# Mutating a nanobody against a DsrE family protein

The target is a bacterial DsrE family protein, possibly a single domain of it, and the binder is a 122-residue nanobody.

Target sequence: MCANAELPPFRLSRVPKILVHMTSGPESPTRAALGFLVAKAAVEEGHEVVLFLAGDSVQLLRDSVLDSLVGLGTGSLRESYDAVVASGARIYASGMSSKARGLGEEDLDDKPVELAMPNKLVQLALESDRVLTY

Starting nanobody: QVQLVETGGGLVQAGGSLRLSCAASGNFRRIVVMGWYRQAPGKQRELVAAILYRGRTEYADSVQGRFTISRDNAKNAVYLQMNSLTPEDTAVYFCNANIPPRGSRRKFGEYWGQGTQVTVSS

Residues are numbered sequentially along each chain, not by an antibody numbering scheme. All structures and outcomes here come from computation, and none from experiment.

The site has two parts. A target helix carrying R78, D82, V85 and A86 faces mainly the nanobody's CDR2. A target loop containing D109, D110, K111 and P112 faces CDR1 and CDR3, with the strand residues R90 and E114 nearby. Each variant is made from, and compared with, the best design so far, called the baseline.

## R54M

R54M in CDR2 is predicted to impair binding severely. In the starting design, R54 forms a salt bridge with target D67 and lies against target R78 despite their like charges. With methionine, the nanobody has no reliable placement on the target. The lost salt bridge is a plausible cause, since methionine is long but uncharged. The starting design remains the baseline.

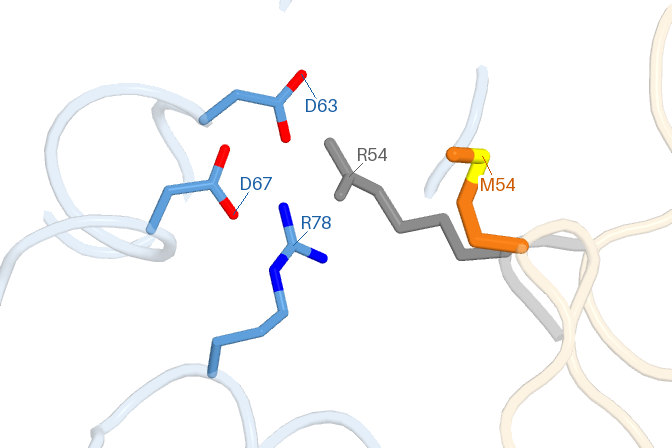
R54M, overlaid on the earlier pose, near target D63, D67 and R78, with the old side chain gray, the new one orange and target residues blue. These views use one predicted model apiece and draw its polar contacts as dashes; the text follows the consensus of the predictions, so the two can differ.

## E58H + K107R

E58H + K107R is computed to be favorable. In CDR2, E58 touches target A86, whereas histidine covers both A83 and A86. In CDR3, K107 only grazes target E114, whereas arginine rests against it. A ring may suit the small, nonpolar alanines better than a carboxylate does, and arginine offers a broad cationic group to the glutamate. Either could account for the gain, and both enter the baseline.

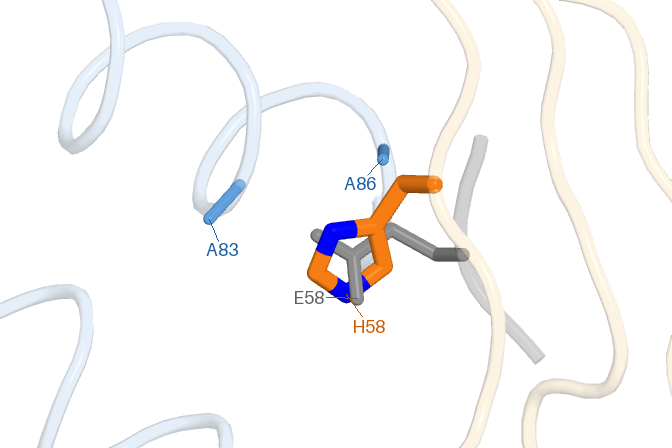
E58H beside target A83 and A86.

## A50F + F108I

A50F + F108I gives a predicted loss. The new phenylalanine in CDR2 reaches target V85 as well as A86. In CDR3, however, F108 spans target R90 to Y92 and P112 to E114, and isoleucine retains only E114. The nanobody shifts, and its L52 leaves target D82 and V85. Crowding at position 50 or the smaller side chain at 108 could be responsible. Neither is kept.

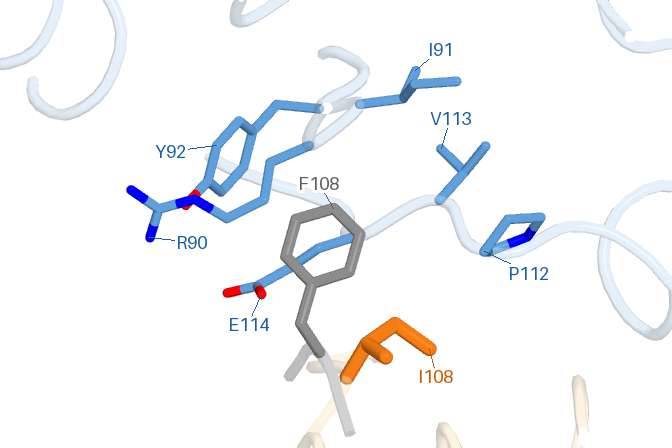
F108I with target R90 to Y92 and P112 to E114.

## V32T + L52V

For V32T + L52V, the predicted loss is large. Threonine in CDR1 keeps valine's contacts with target D110 and P112 and adds K111. In CDR2, leucine lies on target D82 and V85, but the shorter valine scarcely reaches V85. Poorer coverage of the helix is the likelier explanation, although the pair does not isolate it. The baseline stands.

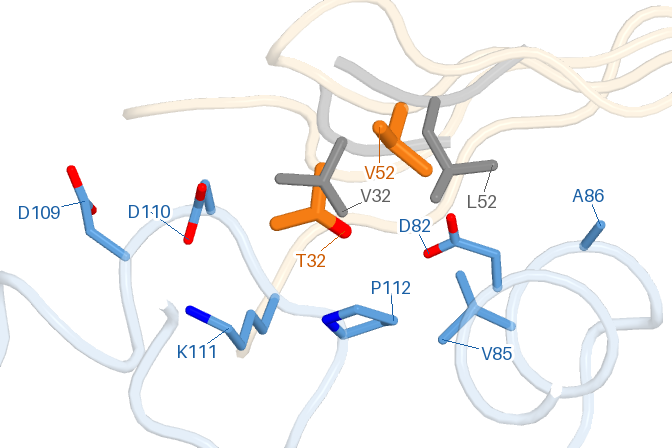
V32T and L52V with target D82, V85, A86 and D109 to P112.

## R30F

R30F is computed to be unfavorable. In the baseline, this CDR1 arginine forms a salt bridge with target D109. Phenylalanine still touches the aspartate but cannot pair with its charge, which suggests that contact alone is insufficient here. Arginine stays.

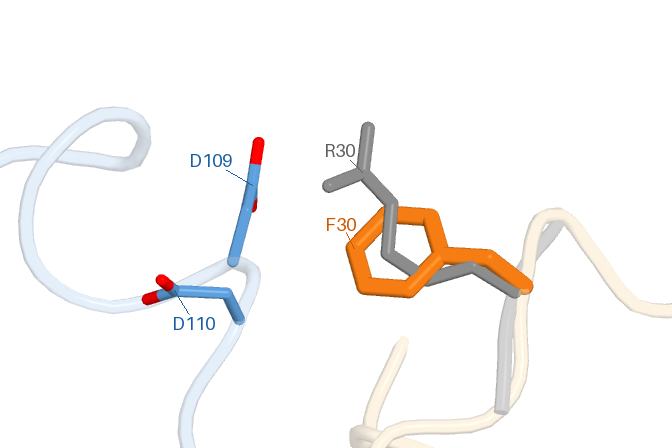
R30F beside target D109 and D110.

## R30K

R30K leaves predicted binding essentially unchanged. Lysine preserves the salt bridge with target D109, while nanobody F108 loses a backbone hydrogen bond to target E114 at no evident cost. Together with R30F, this points to positive charge as the useful property at position 30. With no gain, the mutation is not adopted.

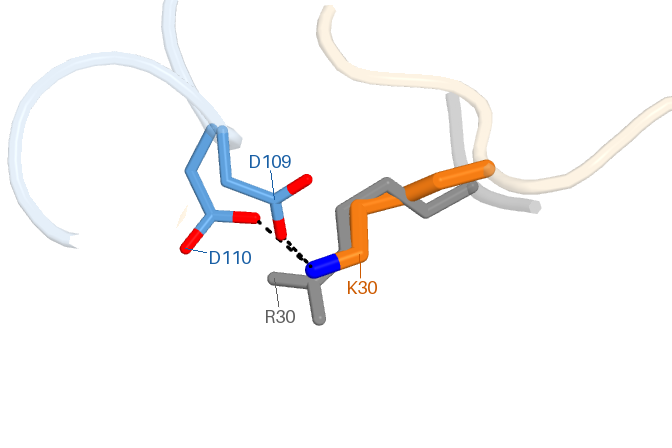
R30K beside target D109 and D110.

## L52K + R102K

L52K + R102K is computed to be strongly unfavorable. The baseline has L52 on target D82 and V85, and R102 of CDR3 in a salt bridge with target D109. The variant finds no convincing binding position. R102K conserves charge, whereas L52K puts a charge against a nonpolar valine and is therefore the stronger suspect. Both are discarded.

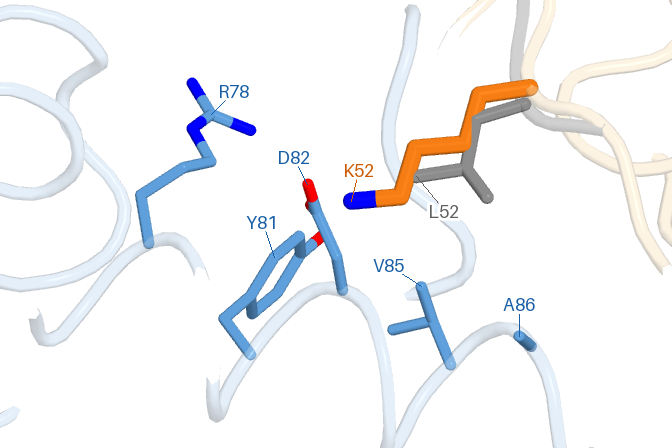
L52K, overlaid on the earlier pose, near target R78, Y81, D82, V85 and A86.

## G103T

G103T is computed to be neutral. This CDR3 glycine only brushes target E105, and threonine makes no persistent contact. The position appears to contribute little, and glycine is retained.

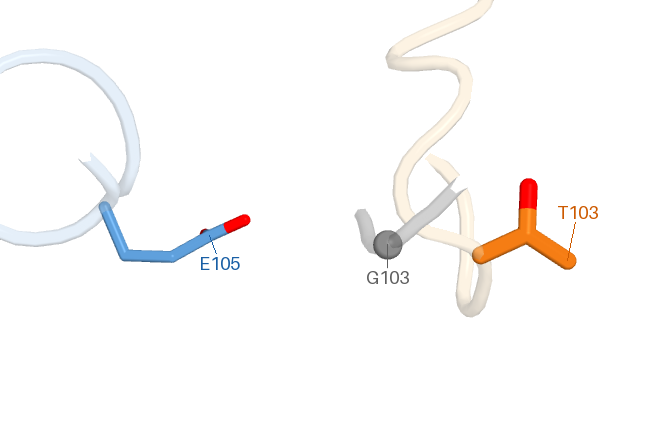
G103T near target E105.

## F108Y

F108Y brings no appreciable change in predicted binding. Of the broad patch that phenylalanine covers, from target R90 to Y92 and P112 to E114, tyrosine keeps only R90. The contacts do not explain this tolerance, but they caution against blaming the earlier A50F + F108I loss on reduced coverage alone. F108 remains.

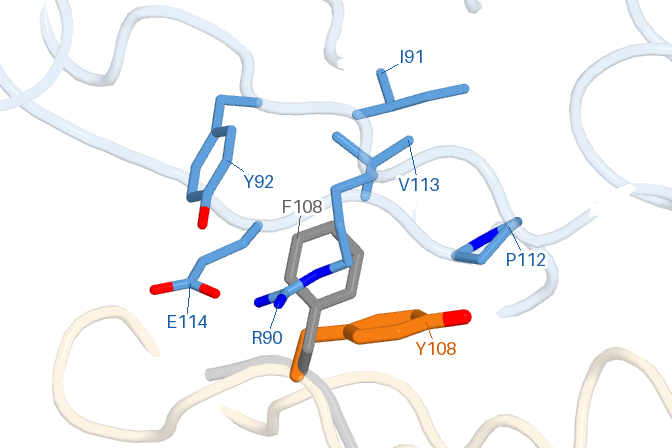
F108Y with target R90 to Y92 and P112 to E114.

## P101I + R102Y

With P101I + R102Y, predicted binding holds about level. Neither proline nor isoleucine at CDR3 position 101 touches the target consistently, and tyrosine gives up the salt bridge from R102 to target D109. The nanobody moves, and its F108 loses contact with target R90 and I91. That salt bridge thus seems dispensable, at least in this combination. The baseline is unchanged.

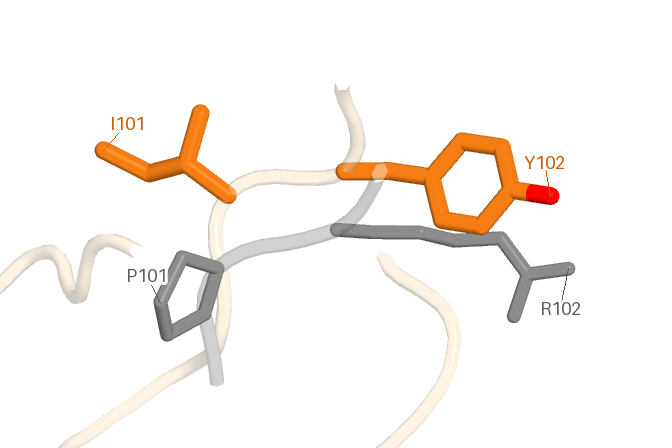
P101I and R102Y, with the old nanobody overlaid on the new pose and no target residue close enough to draw.

## L52F + P100L

L52F + P100L is predicted to improve binding. Phenylalanine meets the same target residues as leucine, D82 and V85, with a larger nonpolar face. At CDR3 position 100, proline lightly touches target D109 and K111, and leucine only D109. The nanobody repositions, its R29 gaining a salt bridge with target E105 and its V33 reaching P112. The gain could reflect better filling against the helix or a CDR3 freed from a rigid proline. Both mutations are carried forward.

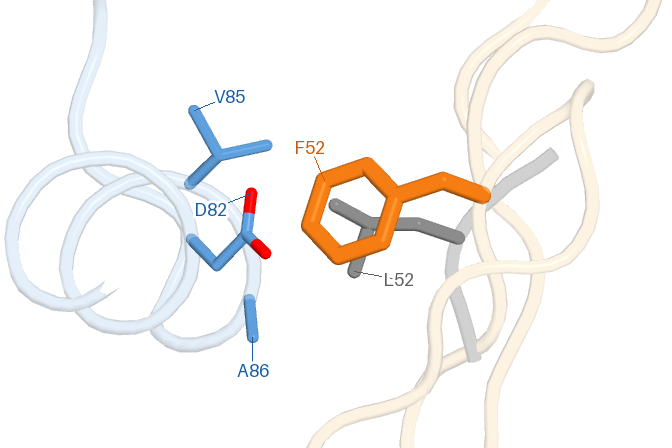
L52F against target D82, V85 and A86.

## R30K on the current baseline

Here R30K is computed to make little difference. Arginine now rests on target D109 without a salt bridge. Lysine forms one, and nanobody R106 gains another with target E105, yet these bring no net benefit. The two cations again seem interchangeable, and R30 stays.

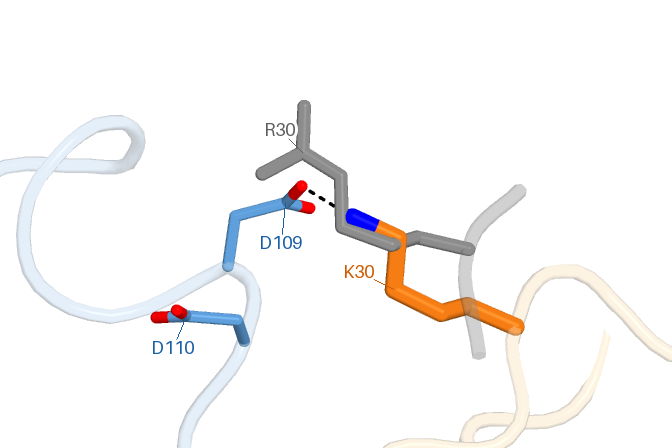
R30K beside target D109 and D110 in the current baseline.

## F52K

F52K causes a large predicted loss. The ring that covers target D82 and V85 is gone, and no dependable complex is obtained. This single mutation shows that lysine at 52 is enough to disrupt the model, even with an aspartate nearby. The position apparently needs nonpolar bulk, consistent with the results for leucine, valine and phenylalanine. F52 is retained.

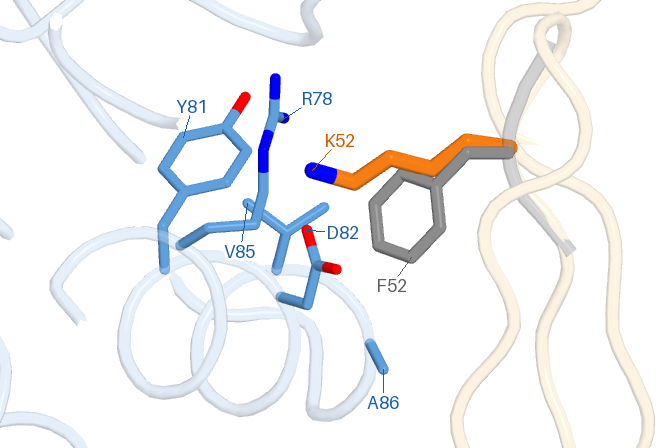
F52K, overlaid on the earlier pose, near target R78, Y81, D82, V85 and A86.

## N98K

N98K yields a predicted gain. This CDR3 asparagine sits at the edge of contact with target R90 and P112, whereas lysine lies against P112. Its longer hydrocarbon stem probably supplies a better surface for the proline ring, and no salt bridge appears. K98 joins the baseline.

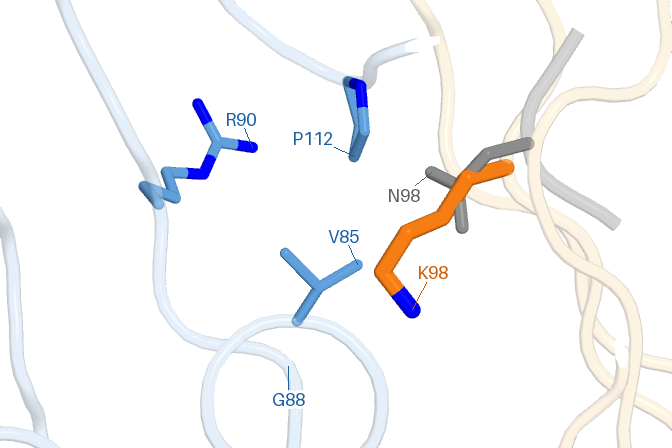
N98K among target V85, G88, R90 and P112.

## H58W + R106Y

H58W + R106Y is predicted to impair binding sharply. Tryptophan keeps histidine's contact with target A83 but loses A86. In CDR3, R106 hydrogen bonds to the target backbone at L108, K111 and V113, while tyrosine merely lies against target L108 and L115. The nanobody shifts, and its R29 loses a salt bridge with target D109. The missing hydrogen bonds are a plausible cause, though tryptophan may contribute. Neither mutation is adopted.

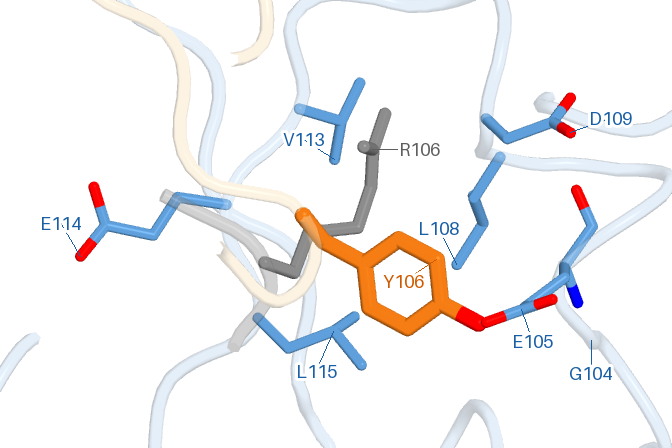
R106Y with target G104, E105, L108, D109 and V113 to L115.

## V32N

V32N is computed to be favorable. In CDR1, valine lies against target D110, K111 and P112, and asparagine trades that packing for a hydrogen bond to D110. As the nanobody resettles, its R30 forms a salt bridge with D110, its L100 contacts the same aspartate, and its K98 hydrogen bonds to the backbone of target A86. Nanobody R29 loses its bridge to target E105. An amide that reaches the carboxylate seems to suit this loop, whereas the earlier threonine, though polar, made no such bond. N32 is carried forward.

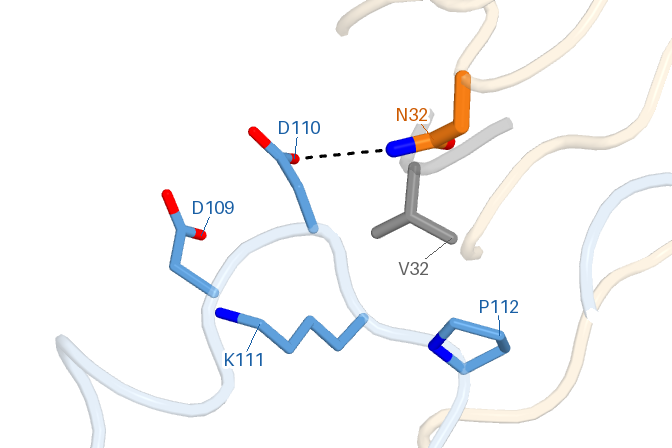
V32N beside target D109, D110, K111 and P112.

## R106W

R106W produces a large predicted loss. Arginine hydrogen bonds to the backbone of target L108 and lies along L108, P112 and V113, while its own backbone pairs with that of V113. Tryptophan touches R90 and P112 but makes neither bond, and the nanobody shifts, its R107 leaving target R90 and its F108 leaving V85. As with tyrosine, an aromatic ring seems unable to reproduce arginine's reach and hydrogen bonding. R106 stays.

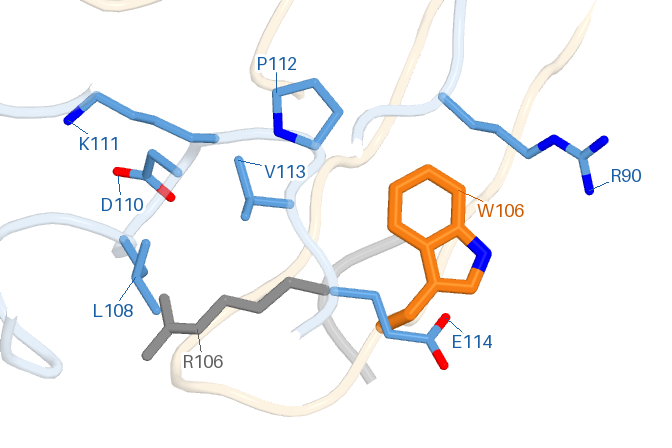
R106W with target R90, L108 and D110 to E114.

## L100I

L100I has no clear effect on predicted binding. Both CDR3 side chains lie against target D110, K111 and P112, so this surface apparently accepts either branching pattern. Leucine is kept.

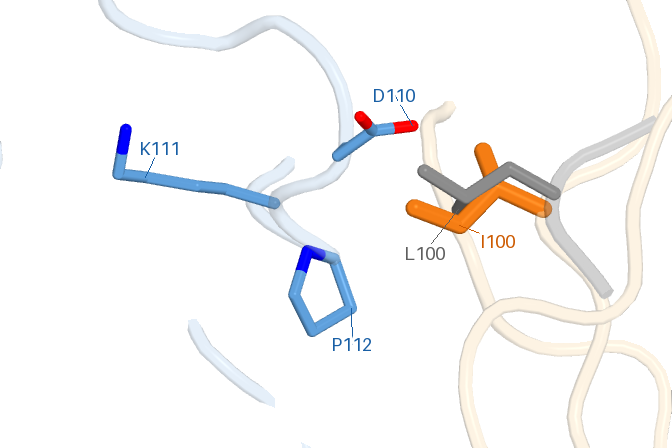
L100I against target D110, K111 and P112.

## The final design

The best design carries V32N + L52F + E58H + N98K + P100L + K107R. Its interface is modelled with confidence, and it is predicted to bind far better than the starting nanobody.

Final nanobody: QVQLVETGGGLVQAGGSLRLSCAASGNFRRINVMGWYRQAPGKQRELVAAIFYRGRTHYADSVQGRFTISRDNAKNAVYLQMNSLTPEDTAVYFCNAKILPRGSRRRFGEYWGQGTQVTVSS

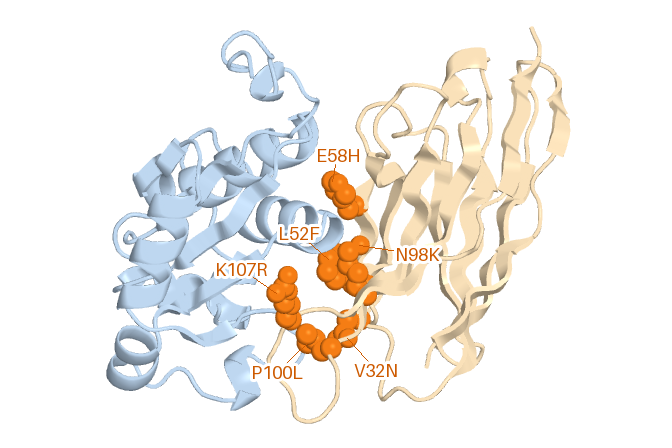
The final complex, with the target pale blue, the nanobody pale orange and the mutated side chains as orange spheres.

## What the predictions favor

On the target helix, the predictions favor a large nonpolar side chain at nanobody position 52, covering D82 and V85. Lysine there is disruptive, and valine is probably too short. Nanobody H58 meets target A83 and R56 pairs with target D82, while Y37 and K98 hydrogen bond to the backbone of target A86. Methionine at 54 is best avoided, although R54 is not among the final contacts.

At the acidic target loop, the predictions favor cations and hydrogen bond donors from CDR1: R29 for D109, and R30 and N32 for D110. Lysine can serve at 30, but phenylalanine is unfavorable.

In CDR3, they favor arginine over an aromatic residue at 106, where it grips the target backbone. Leucine or isoleucine suits position 100, R107 lies on target E114, and F108 covers target V85 and P112, with tyrosine tolerated in an earlier baseline. Positions 101 to 103 appear to matter little. Because the mutations at 52, 58, 100 and 107 entered in pairs, their individual shares of the predicted gain remain uncertain.